The site on this Stenotrophomonas tail fiber assembly protein posed a problem of polar recognition: a helix rich in carboxylates, which are costly to strip of water, lay beside a strand and loops bearing aromatic and aliphatic side chains. Variants of a 75-residue minibinder were compared against this surface. All structures and binding outcomes described here were computed, and none was measured.

Target sequence: MYAVNGKGYRVVSDATQLLPGETAMTVLPDDLVARLKVLEARSDRDLELRASDWTQMADAPLTALEKASYQAYRQALRDLPSAPGFPDVPWPPVPVIKDGAASNGQGTIHP

Starting binder sequence: SERERRLEELIRRLWEILRREFGFEESFEDFRRLIREMLAEGRTRHNFREAMRKRGVHFGPHDEALELFVEIRRV

Computed backbone of the complex, before any changes:
Amino acid sequence: MYAVNGKGYRVVSDATQLLPGETAMTVLPDDLVARLKVLEARSDRDLELRASDWTQMADAPLTALEKASYQAYRQALRDLPSAPGFPDVPWPPVPVIKDGAASNGQGTIHP
Amino acid sequence: SERERRLEELIRRLWEILRREFGFEESFEDFRRLIREMLAEGRTRHNFREAMRKRGVHFGPHDEALELFVEIRRV
């Protein structure tokens, strides 16, 4: 069954696991799920564009290859709402360059 | 290092939120490994949302847990 609130829902075993503000449901309404997925995808997409704005600055500490990769990534993000089947479409990964010059520069390899 | 310490702190904080608010049952060790793999693979907040949905965790559009994942990516 599901614990449903204004933020979304989660799977629970029974009503004793409900948190304050949650309603127990056995089946999520299809229209609720569909509305939440559209909102989630649009919000996530907008935030990923905002989170990558720094890569477009002239003094960003990126190689030319990395800049081009982020430009392509941001274009893919901009195109997502127009893709047939949105929001149930593949998401572009953030540029992850593990080998070569770009991978060894600034990238996605952390401690 | 200071960056590694902050990364571990944020991952643990995220795991604690998931346990407390969503009844998440996976161990910290398994969760940390999942997060580190997602970071290495260029996964974003939407990918994290979907990974958690498969594990029975469903976030709203601007859930604190999603904001923590975004912060983790920035470390």

In the starting model, binder helix 3 presented R45, H46, R49 and R53 to the acidic target helix, and R73 of binder helix 4 paired with target E48. Binder loops made backbone hydrogen bonds to target K7, Y9 and V94. Each round edited the parent sequence, meaning the best design up to that point, and edits were carried forward only where stated.

In the round 1 variant, with R to Q at position 53 and R to A at position 73, the predicted interaction with the target was weakened. Binder R53 and R73 had formed salt bridges with target E40 and E48, respectively, and neither replacement kept a persistent contact. The binder shifted, and its R45 gained a hydrogen bond to target S43. Lost charge pairing was a plausible cause, although neither edit was isolated.

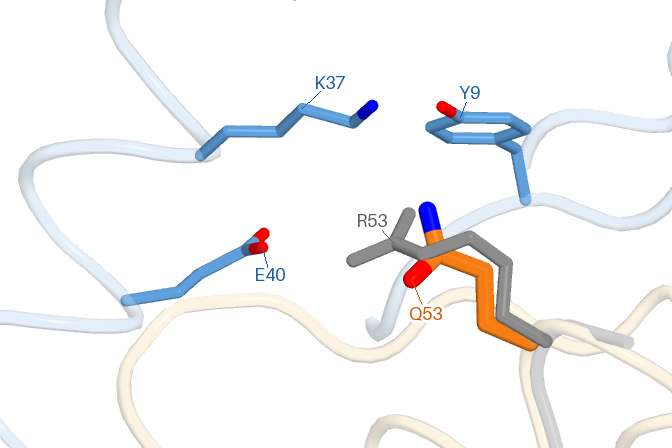
R to Q at binder position 53 near target Y9, K37 and E40, with the old side chain in gray, the new one in orange and target residues in blue. The close-ups each come from a single predicted structure, whose polar contacts are dashed; the text follows the consensus of the predictions, so the two can differ.

When round 2 introduced A to E at position 40 and H to D at position 58, the prediction was looser binding. Position 40, in binder helix 2, grazed target V96 with either side chain. Binder loop residue H58 had rested against target Y9 and hydrogen bonded to its backbone, whereas D58 only brushed target Y2 and Y9 in an altered pose. Loss of this attachment to the strand may have explained the decline.

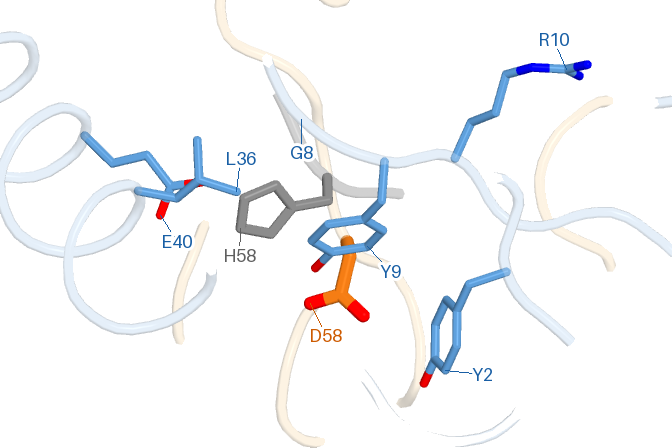
H to D at binder position 58, with target residues including Y2, Y9 and E40.

Bearing H to I at position 46 and G to D at position 60, the round 3 binder was predicted to bind the target far less strongly. Binder H46 had lain against target A41, D44 and W91, hydrogen bonding to D44 and W91, while binder loop residue G60 had paired its backbone with that of target K7. The variant could not be placed reliably, so its contacts were unknown.

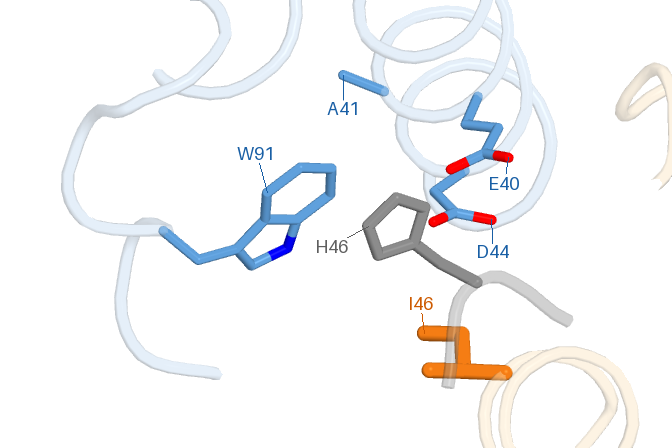
H to I at binder position 46, with target E40, A41, D44 and W91.

In round 4, with H to I at position 46 alone, the modelled interaction was greatly weakened. Again no dependable bound arrangement emerged, so this edit was damaging even with binder G60 intact. Isoleucine has no polar side-chain atoms, and its inability to reproduce the hydrogen bonds to target D44 and W91 offered a likely reason.

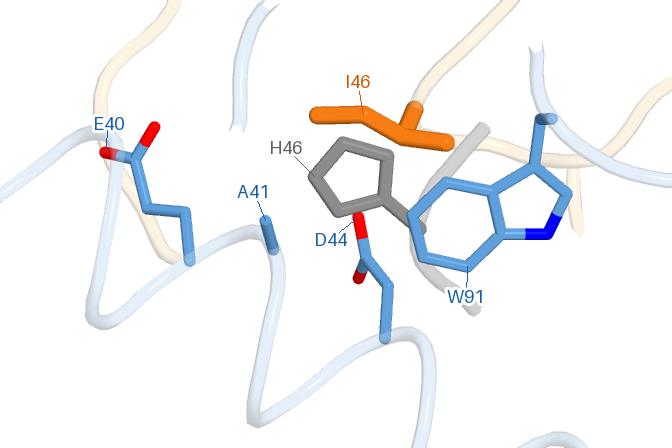
The single H to I edit at binder position 46, beside target A41, D44 and W91.

Introducing H to F at position 46 and R to K at position 53 in round 5 gave much looser predicted binding. The binder's placement was uncertain. Phenylalanine retained a flat ring but no hydrogen-bonding group for target D44, while lysine retained the charge that had paired with target E40. This suggested that a ring alone was insufficient at binder position 46, although the lysine could also have contributed.

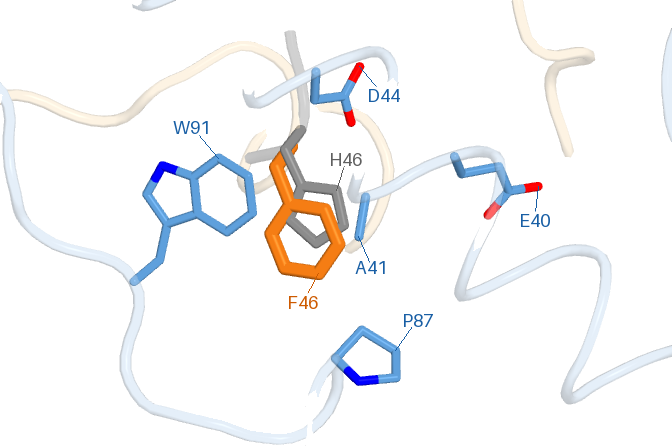
H to F at binder position 46, with target E40, A41, D44, P87 and W91.

Carrying R to L at position 49 and R to K at position 53, the round 6 binder was expected to bind much less strongly. Binder R49 had lain along target E40 and formed salt bridges with target E40 and D44. No trustworthy complex was obtained for the variant. Leucine could not have compensated those carboxylates, but its effect was not separated from that of the lysine.

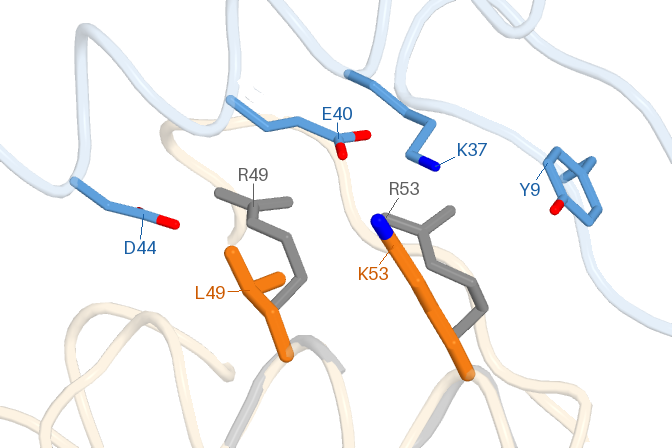
R to L at binder position 49 and R to K at position 53, overlaid on the parent pose near target Y9, K37, E40 and D44.

In the round 7 variant, A to E at position 40, the computed interaction was essentially preserved. The glutamate, like the alanine, only skimmed target V96, and binder T44 gained packing against target W91. Because this edit was tolerated alone, the decline in round 2 most likely arose from H to D at position 58.

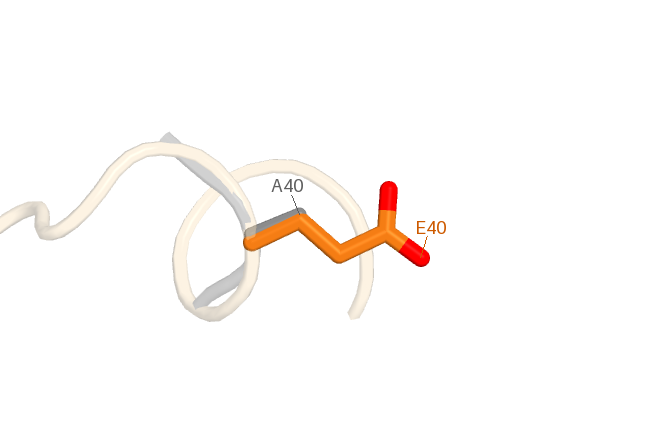
A to E at binder position 40, with the parent overlaid on the new pose and no target residue near enough to draw.

When round 8 introduced R to E at position 49, far looser binding was predicted. The variant had no well-defined position on the target. The edit put a negative charge where arginine had bridged target E40 and D44, presumably exchanging attraction for repulsion. Together with round 6, it pointed to a need for the arginine's charge pairing in this part of helix 3.

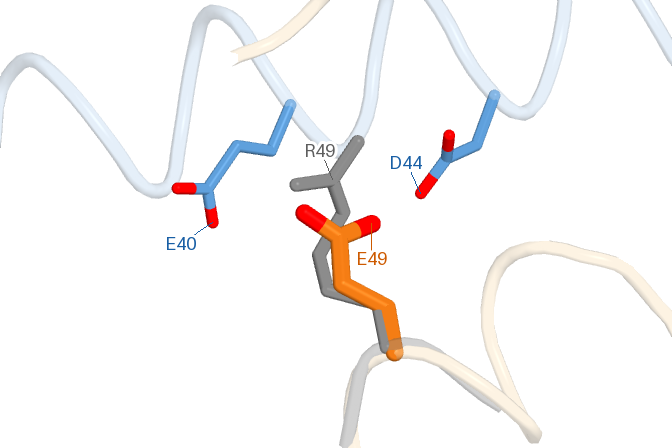
R to E at binder position 49, overlaid on the parent pose beside target E40 and D44.

Bearing E to V at position 4, the round 9 binder bound with about the same predicted strength. Neither side chain at this helix 1 position engaged the target consistently. A close approach between the like charges of binder E50 and target E40 disappeared, without evident benefit.

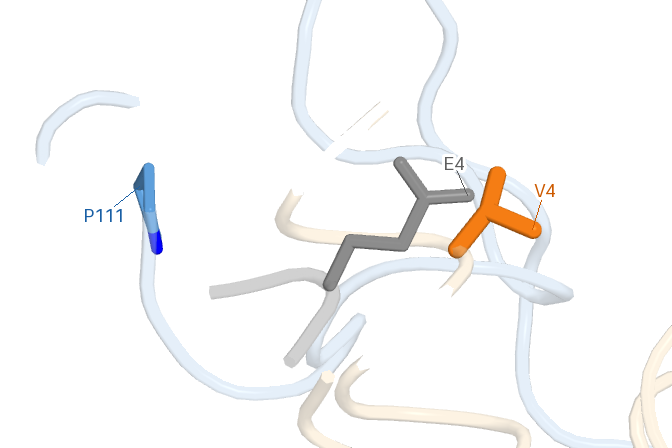
E to V at binder position 4, with target P111.

In round 10, with L to D at position 39 and R to N at position 53, the modelled interaction was roughly maintained. Binder position 39, in helix 2, had no lasting contact before or after, and N53 gave up the salt bridge to target E40. As the pose moved, binder H46 lost its packing with target A41 and its hydrogen bond to target D44. New contacts may have compensated: binder E21 and F22 met target K7, and binder R45 hydrogen bonded to the backbone of target S43.

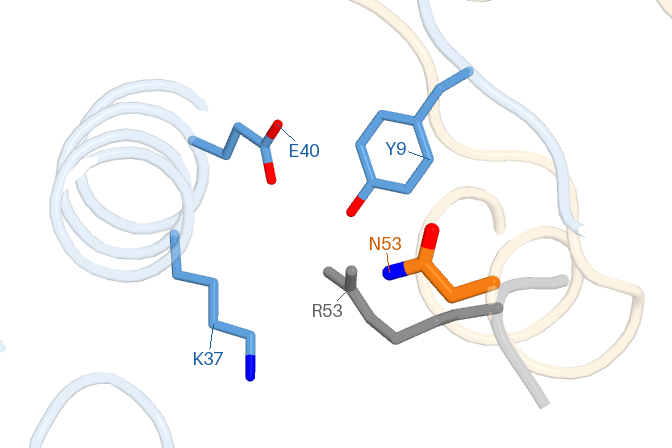
R to N at binder position 53, with target Y9, K37 and E40.

Introducing R to K at position 43 and H to R at position 62 in round 11 gave tighter predicted binding, and both loop edits entered the parent sequence. Binder position 43 had no stable target contact in either form, and R62 lost the hydrogen bond that H62 had made to target S43. The local contacts therefore did not explain the gain. It may have come from the accompanying repositioning, in which binder F22 and H58 settled against target V11 and L28, respectively, and the backbone of binder G56 hydrogen bonded to target Y2.

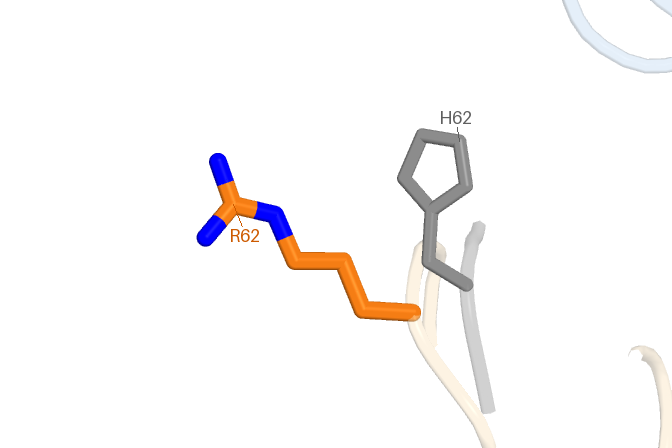
H to R at binder position 62, with the previous binder overlaid on the new pose and no target residue within drawing range.

With H to K at position 46 and R to H at position 49, the round 12 binder was predicted to bind far less strongly. In the parent, H46 had contacted target A41, D44 and W91, and R49 had paired with target E40 and D44; the variant yielded no credible pose. Lysine lacks the imidazole's shape, and histidine is shorter than arginine and mostly neutral. Simply keeping a positive charge in this region was apparently not enough.

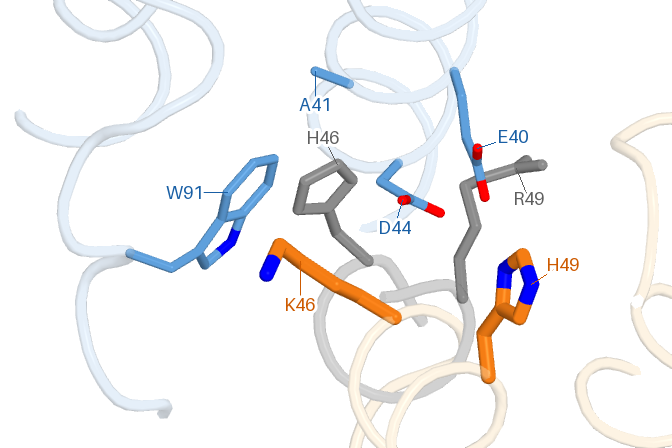
H to K at binder position 46 and R to H at position 49, with target E40, A41, D44 and W91.

In the round 13 variant, with R to A at position 73 and R to V at position 74, the predicted interaction was largely preserved. Binder helix 4 lost the salt bridge from R73 to target E48, while its position 74 had no regular partner before or after. That bridge thus appeared dispensable in this parent sequence.

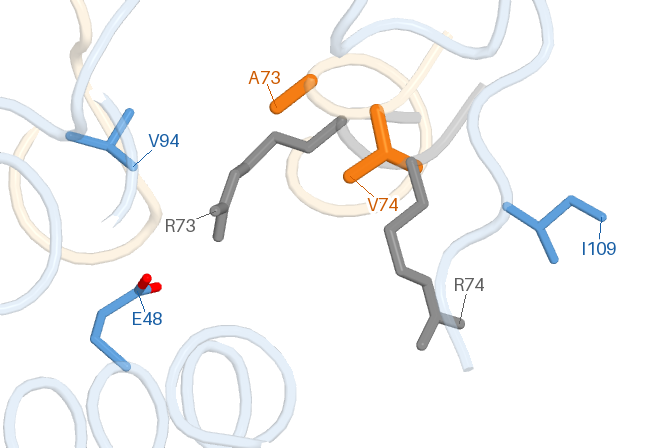
R to A at binder position 73 and R to V at position 74, with target E48, V94 and I109.

When round 14 introduced R to A at position 45, the prediction was tighter binding, and the edit joined the parent sequence. The helix 3 arginine had leaned on target D44 and L47, whereas the alanine made a backbone hydrogen bond to target E48. In the shifted pose, binder T44 and R49 gained packing with target W91 and D44, respectively, and the backbone of binder P61 hydrogen bonded to target S43. Binder T44 lost its hydrogen bond to target W91 and its contact with V94, and binder F22 left target V11. The smaller side chain may have let helix 3 seat more favorably.

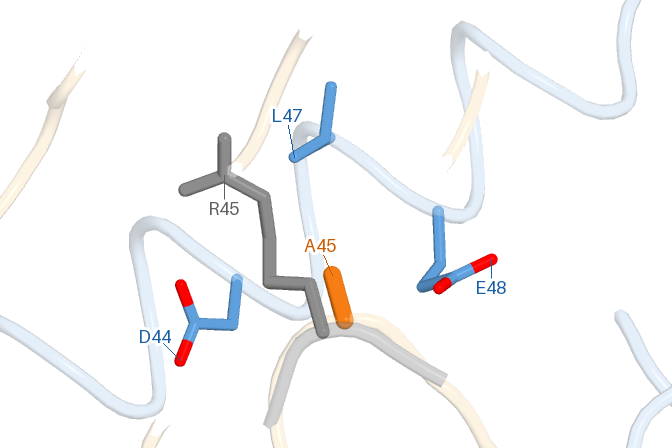
R to A at binder position 45, with target D44, L47 and E48.

Bearing E to L at position 41 and R to V at position 53, the round 15 binder bound with little change in computed strength. Position 41, in binder helix 2, traded a glancing contact with target P93 for one with V96. Binder V53 lost the salt bridge to target E40, and binder R49 lost packing with target D44. Possible offsets were a salt bridge from binder E21 to target K7, backbone hydrogen bonds from binder H58 and G60 to target Y9 and K7, and separation of binder E50 from target E40.

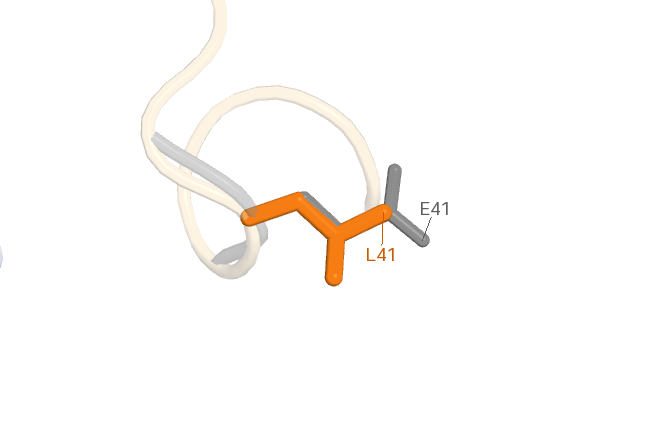
E to L at binder position 41, with the parent overlaid on the new pose and no target residue close enough to show.

In the round 16 variant, A to S at position 40, the modelled interaction was about the same. Serine stayed at the margin of target V96, as alanine and glutamate had, suggesting that this helix 2 position placed few demands on its side chain.

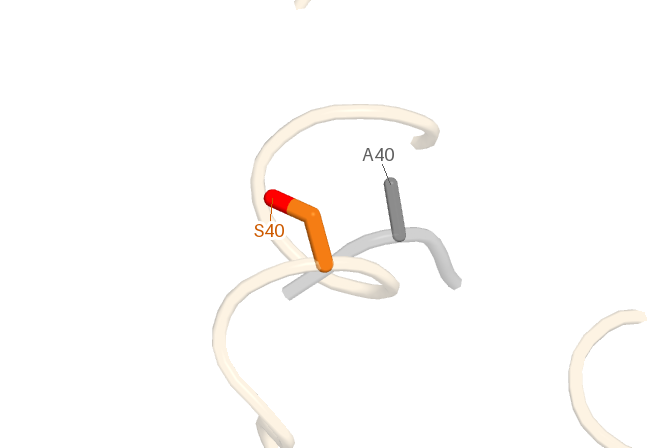
A to S at binder position 40, with no target residue near enough to draw.

Introducing H to I at position 46 into the updated parent sequence in round 17 gave much looser predicted binding. Isoleucine still touched target D44 and W91 in a displaced pose, but the hydrogen bond to D44 and the packing with target A41 were gone. Gains between binder E21, H58 and G60 and target K7 and Y9 did not make up the deficit. As in round 4, a nonpolar side chain seemed unable to stand in for the imidazole.

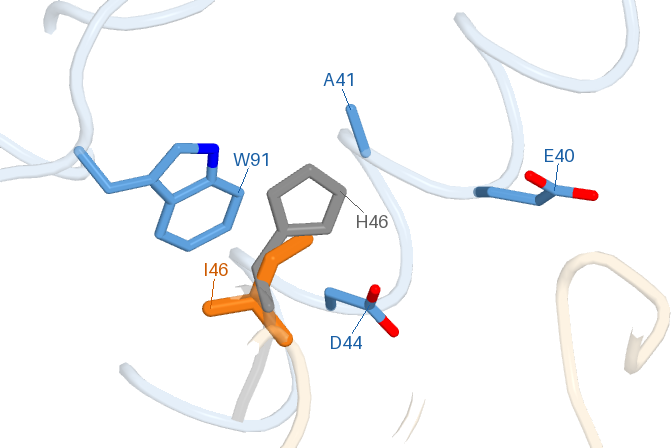
H to I at binder position 46, among target E40, A41, D44 and W91.

The best design overall came from round 14 and combined R to K at position 43, R to A at position 45 and H to R at position 62. It was predicted to bind far better than the starting design, with a confidently modelled interface.

Final binder sequence: SERERRLEELIRRLWEILRREFGFEESFEDFRRLIREMLAEGKTAHNFREAMRKRGVHFGPRDEALELFVEIRRV

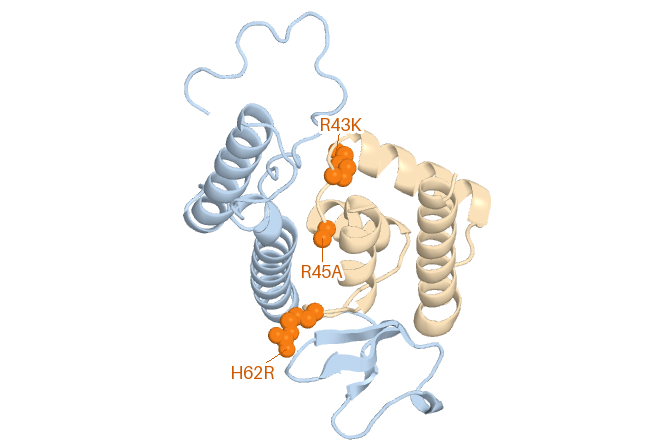
The final complex, with the target in pale blue, the binder in pale orange and side chains that differ from the start as orange spheres.

Taken together, the predictions favored an interface centered on binder helix 3. Histidine at position 46 fitted against target A41 and W91 while hydrogen bonding to D44, and arginine at position 49 bridged target E40 and D44. Alanine was preferred to arginine at binder position 45, where the backbone engaged target E48. Binder H58 against target Y9 appeared worth keeping, and binder K43 and R62 were favored as a pair. In the final model, further support came from binder G42 at target V94, binder T44 at target E48, Y73 and W91, and binder V70 at target L47 and A51, although these positions were never varied.

The predictions tolerated the edits tried at binder positions 4 and, when made alone, 40. Some variants also tolerated losing the salt bridge of either binder R53 or R73, although the one lacking both fared worse. They argued against aspartate at binder position 58 and most strongly against replacing H46 or R49, since every variant that did so, whether with a nonpolar, aromatic or charged side chain, was predicted to bind far more weakly.